A nanobody against a GNAT family acetyltransferase from Actinomadura madurae

The surface this nanobody covers is made of a target strand, a helix running beside it, and the loop that leads into that helix. Nonpolar side chains lie between strand and helix, with acidic and basic ones around the rim. The target is an acetyltransferase (GNAT) family protein from Actinomadura madurae, and our sequence may be just one domain of it.

The target sequence: MSPASPHFCFVADADGGPVGFVTGMVGPIGLFENRAGRIEDLFVLPAHRRRGLATELVDAAVAELGRRGVVVYNVEVPHDWRAGLAFWRRRRHWKQDAVVFSRYD

The starting nanobody: QVQLQESGGGLVQAGGSLRLSCAASRSIGGNSRVNWYRQPPGMQRELVATINSRGDTDYADSVKGRFTISRDRARNTVYLQMNSLKPEDTGVYYCNALVLSFPERVIREYWGQGTQVTVSS

Modelled complex:
């Protein structure tokens, strides 16, 4: 089936069950309309980290976004999440471009 | 399903070399990351070397410059060339694969049974 939804998910299975996942989407981000892609969630259970699972999940998500024709790839990383910042700062081709301010009320 | 079989372990004198092999039961080269781990006696299993589907590699600091991971896609086999071996390299070496099943959008983890490497002084 062709991927009609702008969203996607990849799951990592290990030790008989799901231990991580990545989600993403294609959609309008600023002036890029539907040619921008975003990785929304990336999670690997602590006991399964440092095995390359997060990298493989990200690689799968990037490949999927590429197949959908995106020209820009984004991820938002909480500013106080040191492990996440370290992970993304080590990824080649990714750089810290912007700051996001949120309002929840 | 993927089965992984390690081979090439054994007893070797310090300063010597060994080549470990990890053979996969079917082709996984285009959609996989393969890792070598080792478990020294009485210690936790630790990552030694890794190679992704594009051929990019990385190594634990303790083995950089001495160990080389490589991939033979035609034979569905990943190798770990271990040179300048030291007694502290002694342990059980495990092959581990993270394989993407693209239709299902699932990455699955597989382990081999392990192969013993003993480096005598």
């Amino acid at each position: 089936m062709s991927p009609a939804s702008p969203h996607f998910c990849f799951v990592a299975d290990a030790d008989g069950g799901p231990v991580g996942f990545v989600t993403g989407m294609v959609g309008p981000i600023g002036l890029f309309e539907n040619r921008a892609g975003r990785i929304e969630d990336l999670f690997v259970l602590p006991a399964h980290r440092r095995r390359g699972l997060a990298t493989e999940l990200v690689d799968a998500a990037v490949a999927e976004l590429g197949r959908r024709g995106v020209v820009v790839y984004n991820v938002e990383v909480p500013h106080d999440w040191r492990a996440g910042l370290a992970f993304w700062r080590r990824r080649r081709h990714w750089k810290q471009d912007a700051v996001v301010f949120s309002r929840y009320d | 399903q993927v089965q992984l079989q390690e081979s090439g372990g054994g007893l070797v004198q310090a300063g010597g070399s060994l080549r470990l092999s990890c053979a996969a039961s079917r082709s996984i080269g285009g959609n996989s990351r393969v890792n070598w781990y080792r478990q020294p006696p009485g210690m936790q299993r630790e990552l030694v070397a890794t190679i992704n589907s594009r051929g990019d590699t990385d190594y634990a600091d303790s083995v950089k410059g001495r160990f080389t991971i490589s991939r033979d896609r035609a034979r569905n086999t990943v190798y770990l060339q271990m040179n300048s071996l030291k007694p502290e390299d002694t342990g059980v070496y495990y092959c581990n694969a993270l394989v993407l099943s693209f239709p299902e959008r699932v990455i699955r983890e597989y382990w081999g049974q392990g192969t013993q490497v003993t480096v005598s002084s």

Residues are numbered sequentially along each chain, with no antibody numbering scheme. All the structures and outcomes here come from computation, and none has been checked by experiment.

At the start, the binder's CDR3 runs along the target strand from F10 to A14 and reaches across to the helix. From CDR1 and the framework, binder R33, N35 and Y37 meet target R51 and E56. Each trial makes one or more replacements in the best design so far, which we call the parent, and is compared with it.

We begin with L98N in CDR3, which ranks lower than the parent. The leucine rests against target G52, L53 and E56, at the start of the helix. With asparagine, no reliable binding pose emerges. A small polar amide is probably a poor substitute for a nonpolar surface here, and we keep leucine.

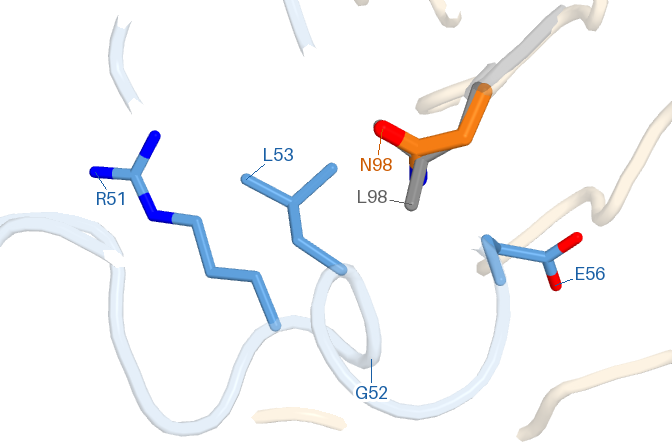
L98N beside target R51, G52, L53 and E56, with the old side chain in gray, the new one in orange and target residues in blue. Here and below, any dashes link polar atoms that lie close in one sampled model; only those that persist from model to model count as bonds in the text.

D56Q, in CDR2, leaves predicted affinity about the same. Neither side chain holds a steady contact with the target. Elsewhere, binder N35 loses its hydrogen bond to the backbone of target R51, and binder R54 its salt bridge to target D59, which suggests that both are dispensable. The parent stays.

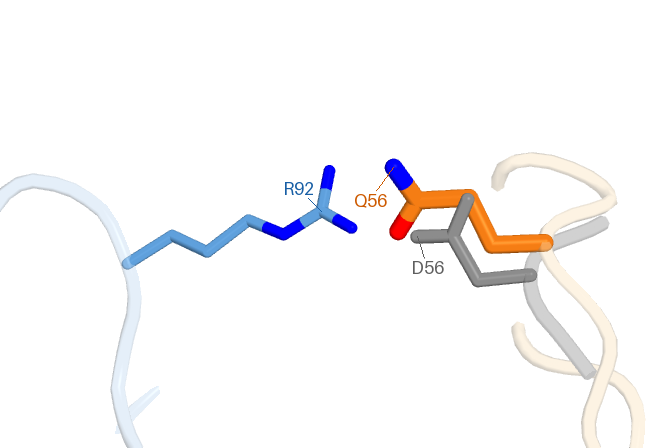
D56Q, shown with target R92.

With I107L in CDR3, the ranking is essentially unchanged. Isoleucine packs against target A12, E56 and L57, while its backbone hydrogen-bonds to target V11 and D13. Leucine keeps all this and also reaches target L53. Nearby, binder R108 gains a salt bridge to target D13 as binder V106 loses touch with it. Either aliphatic shape seems to fit, and isoleucine remains.

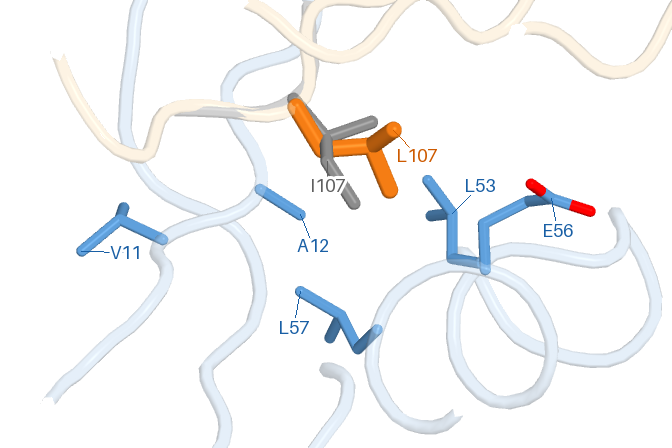
I107L among target V11, A12, L53, E56 and L57.

Next comes N52P in CDR2, and predicted affinity increases. Both asparagine and proline only graze target E56, but the neighboring binder S53 now hydrogen-bonds to it through backbone and side chain. Binder R108 also pairs with target D13, while the N35 hydrogen bond and R54 salt bridge disappear. Proline restricts the backbone, so it may help by shaping the loop. This design becomes the parent.

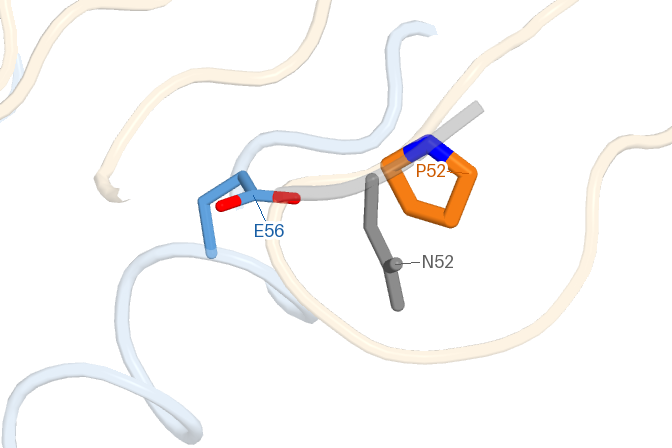
N52P next to target E56.

L98I together with I107T ranks far lower. In the parent, both binder side chains lie against the target helix, and I107 also covers target A12. The variant has no dependable pose. Threonine is smaller and more polar, and isoleucine branches closer to the backbone than leucine, so either could spoil the fit. We cannot separate them, and neither is kept.

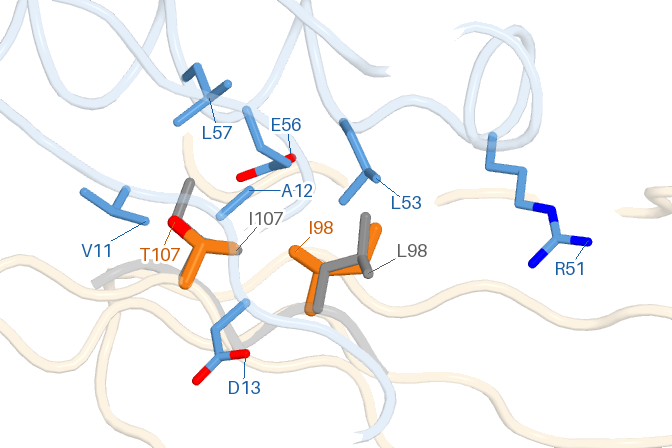
L98I and I107T with target V11, A12, D13, R51, L53, E56 and L57.

For R105I in CDR3, predicted affinity decreases sharply. The arginine lies on target F10, forms a salt bridge with target E64 despite the nearby positive R68, and pairs its backbone with target V11. The isoleucine variant cannot be placed with confidence. Losing both reach and charge is a plausible cause, and arginine stays.

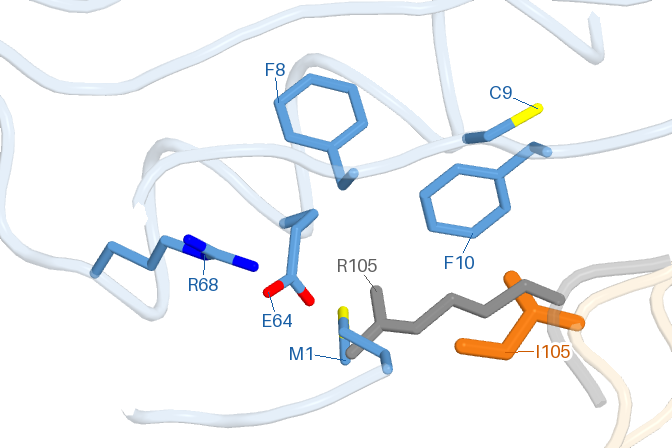
R105I with target F8, C9, F10, E64 and R68 around it.

The pair R54Y and R108K ranks lower and is dropped. Binder R54, in CDR2, only brushes target D59 and A63, while R108, in CDR3, has its salt bridge to target D13. Lysine keeps that positive charge, yet the variant's pose is uncertain, and we cannot say which replacement is responsible.

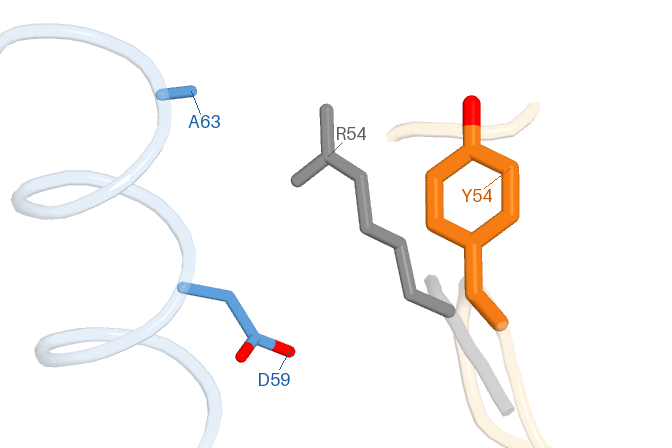
R54Y near target D59 and A63.

R33W, in CDR1, brings a large decrease in predicted affinity. The arginine packs against target G52 and E56 and forms a salt bridge with that glutamate. Tryptophan yields no convincing pose. A rigid, neutral ring cannot supply the charge pairing and may be too bulky here, so the parent stands.

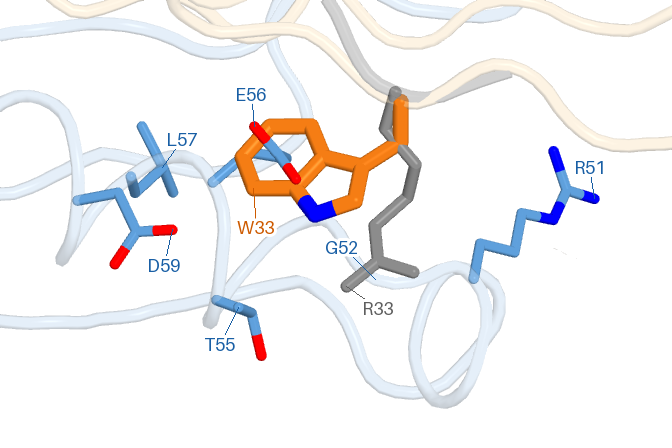
R33W, laid onto the earlier design's pose, with target R51, G52, T55, E56 and D59.

Combining R54Y with E104L gives a design that ranks much lower. Binder R54 sits at the fringe of the interface, and E104, in CDR3, has no steady target contact, so the parent's contacts do not explain why this variant lacks a reliable pose. Tyrosine is common to both pairs tried at 54, which casts suspicion on it without isolating it. Neither replacement is kept.

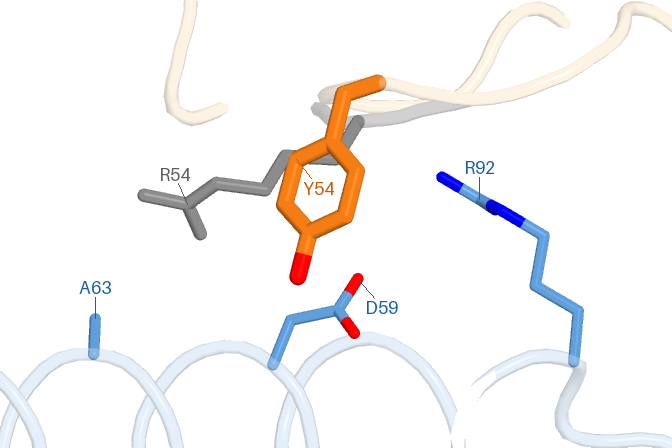
R54Y with target D59, A63 and R92.

L98F with V106F, both in CDR3, ranks about level with the parent. The ring at 98 keeps target L53 and gains R51, but gives up G52 and E56. At 106, packing shifts from target D13 to V11. There appears to be room for aromatic rings, although a gain at one site could mask a loss at the other. We keep the parent.

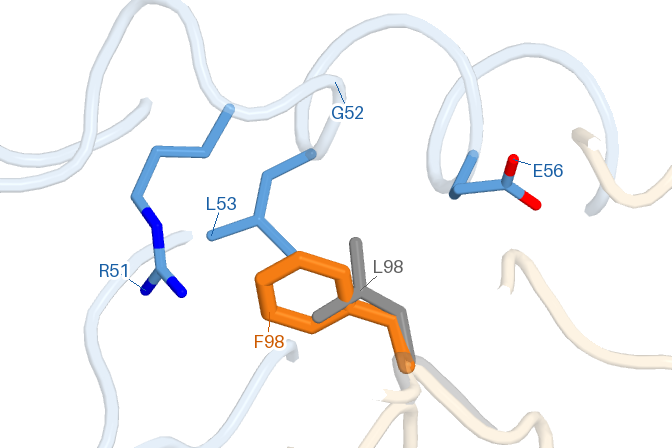
L98F beside target R51, G52, L53 and E56.

At the base of CDR3, N96S ranks higher. Neither residue makes steady contact with the target. Binder N35 recovers its hydrogen bond to the backbone of target R51, while binder I107 loses its packing on target A12. The benefit is presumably indirect, perhaps because the smaller serine lets its neighbors settle. The new parent carries N52P and N96S.

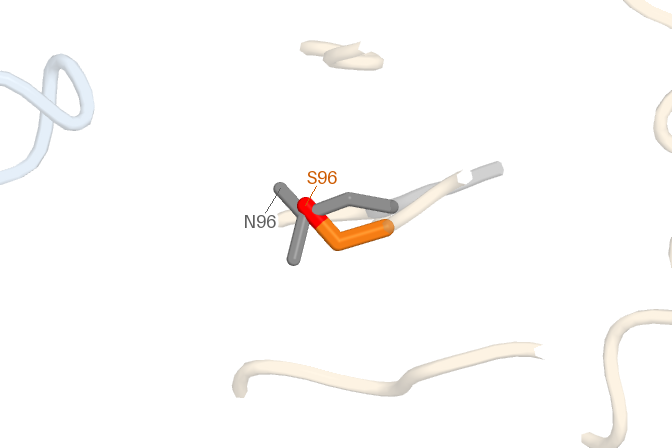
N96S, with no target residue close enough to be drawn.

With R105V, predicted affinity decreases steeply. The arginine's packing on target F10 and salt bridge to target E64 give way to a complex with no trustworthy pose. Valine, like isoleucine, is short, branched and uncharged, which suggests that nonpolar character alone is not enough here. Arginine is retained.

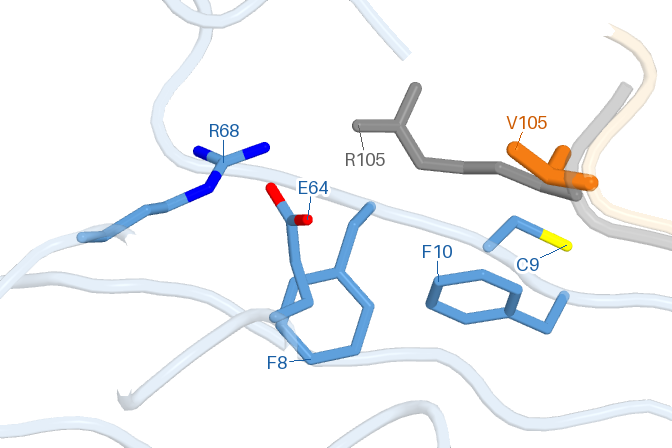
R105V with target F8, C9, F10, E64 and R68.

E109Y, in CDR3, ranks far below the parent. The glutamate forms a salt bridge with target R51, packs on A14 and pairs its backbone with D13. No reliable pose is found for tyrosine. Although the replacement removes a negative charge close to target D15, the attraction to R51 probably matters more. Glutamate stays.

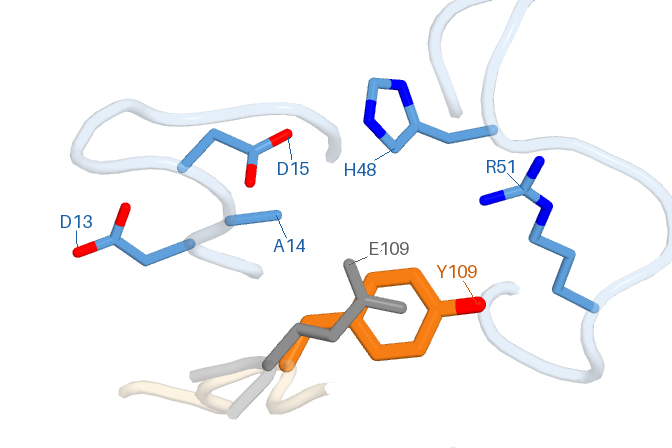
E109Y among target D13, A14, D15, H48 and R51.

R54V makes no clear difference to predicted affinity. The arginine only skims target D59, and valine has no steady contact at all. So the charge at this position seems unnecessary, and its loss alone is unlikely to explain the R54Y results. The parent is unchanged.

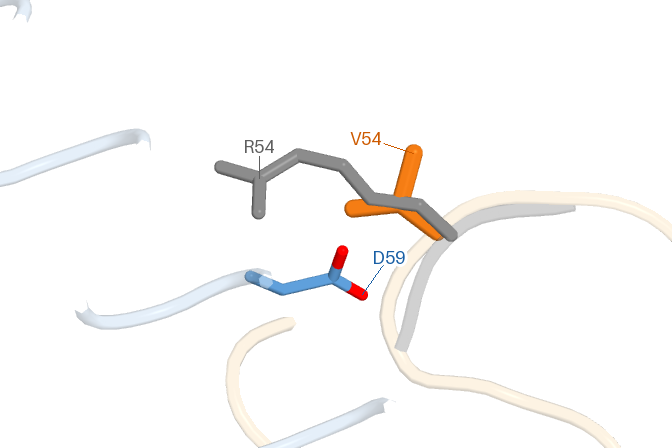
R54V near target D59.

Now take S53K with L98Y, for which predicted affinity increases. Lysine at 53 gives up the serine's hydrogen bonds to target E56 and makes no steady contact. Tyrosine at 98 keeps the leucine's packing on target L53 and E56 and adds R51, while binder I107 regains target A12. A broad ring with a polar tip plausibly suits this partly charged patch, but the credit belongs to the pair. Both replacements pass into the parent.

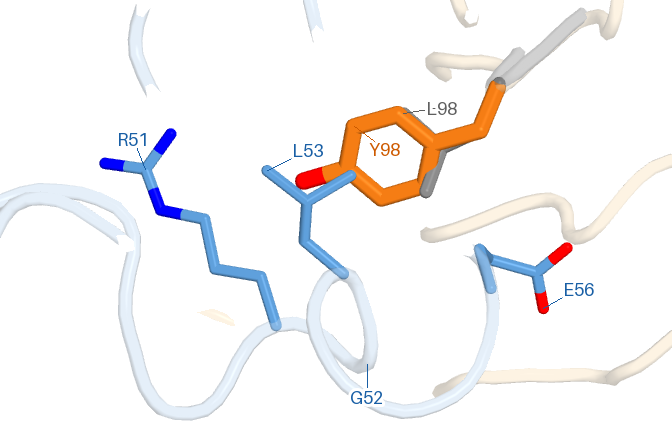
L98Y beside target R51, G52, L53 and E56.

P103E, in CDR3, ranks higher. Neither proline nor glutamate contacts the target steadily, but the neighbors do more: binder L100 reaches target A60, and binder F102 adds A63 and E64. The salt bridge from binder R108 to target D13 is lost. Removing proline may free the loop to lie more closely along the helix. This design is now the parent.

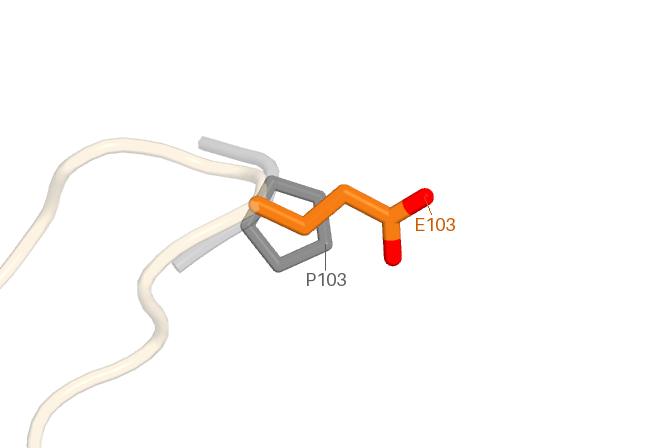
P103E, with no target residue within drawing range.

We try R105I again in this parent, and it ranks far lower. This time there is a pose to inspect. Isoleucine keeps the packing on target F10 and the backbone bond to V11, but loses both packing and salt bridge with E64. Binder R108 regains target D13 without making up the difference. That points to the reach to E64 as arginine's key contribution, and we keep it.

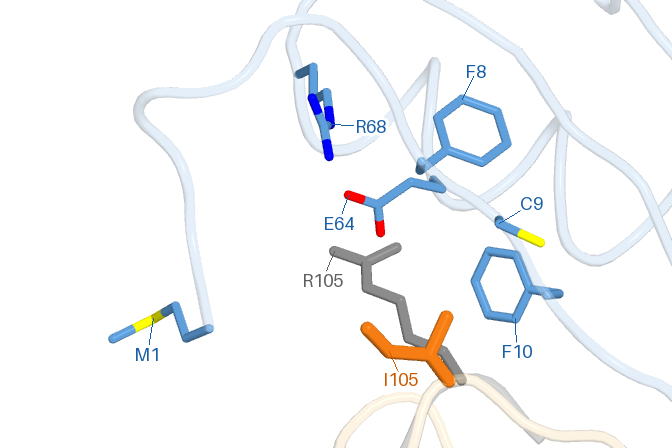
R105I with target F8, C9, F10, E64 and R68 nearby.

N35E, in CDR1, decreases predicted affinity by a wide margin. The asparagine's hydrogen bond to the backbone of target R51 becomes a salt bridge to its side chain. Binder R33 and Y37 gain hydrogen bonds to R51, and binder K53 pairs with target E56. However, R33 loses its packing and salt bridge with E56, and Y37 no longer packs on R51. The new charge seems to disturb a better arrangement, so asparagine stays.

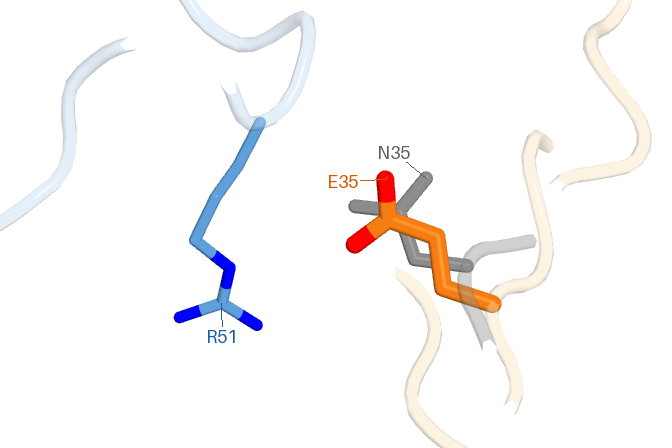
N35E facing target R51.

The best design overall therefore carries N52P, S53K, N96S, L98Y and P103E. It ranks far higher than the start, and its interface is predicted with confidence.

Its sequence: QVQLQESGGGLVQAGGSLRLSCAASRSIGGNSRVNWYRQPPGMQRELVATIPKRGDTDYADSVKGRFTISRDRARNTVYLQMNSLKPEDTGVYYCSAYVLSFEERVIREYWGQGTQVTVSS

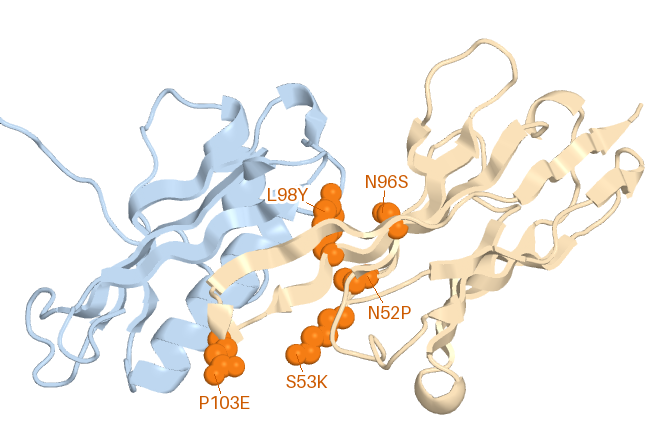
The whole final complex, with the target in pale blue, the binder in pale orange and the side chains that differ from the start as orange spheres.

So what does this target want? The predictions favor a CDR3 that pairs its backbone with target V11 and D13 through binder positions 105, 107 and 109. Between strand and helix they favor nonpolar cover: isoleucine or leucine at 107 and a large side chain at 98, with tyrosine in the best design. Binder L100 and F102 cover target F10 and the adjoining helix, though neither was varied.

Around this core, the predictions favor binder R33 against target E56, binder R105 against target E64 and binder E109 against target R51, with neutral N35 and Y37 also meeting R51. Away from the main contacts, they favor proline at 52, serine at 96 and glutamate at 103, probably for their effects on neighboring residues.

The choices to avoid, on these predictions, are short nonpolar side chains at 105, aromatic rings in place of the charges at 33 and 109, asparagine at 98 and glutamate at 35. Tyrosine at 54 and the pairing of isoleucine at 98 with threonine at 107 also call for caution. And an added salt bridge is a poor trade if it displaces the contacts that already hold the modelled interface together.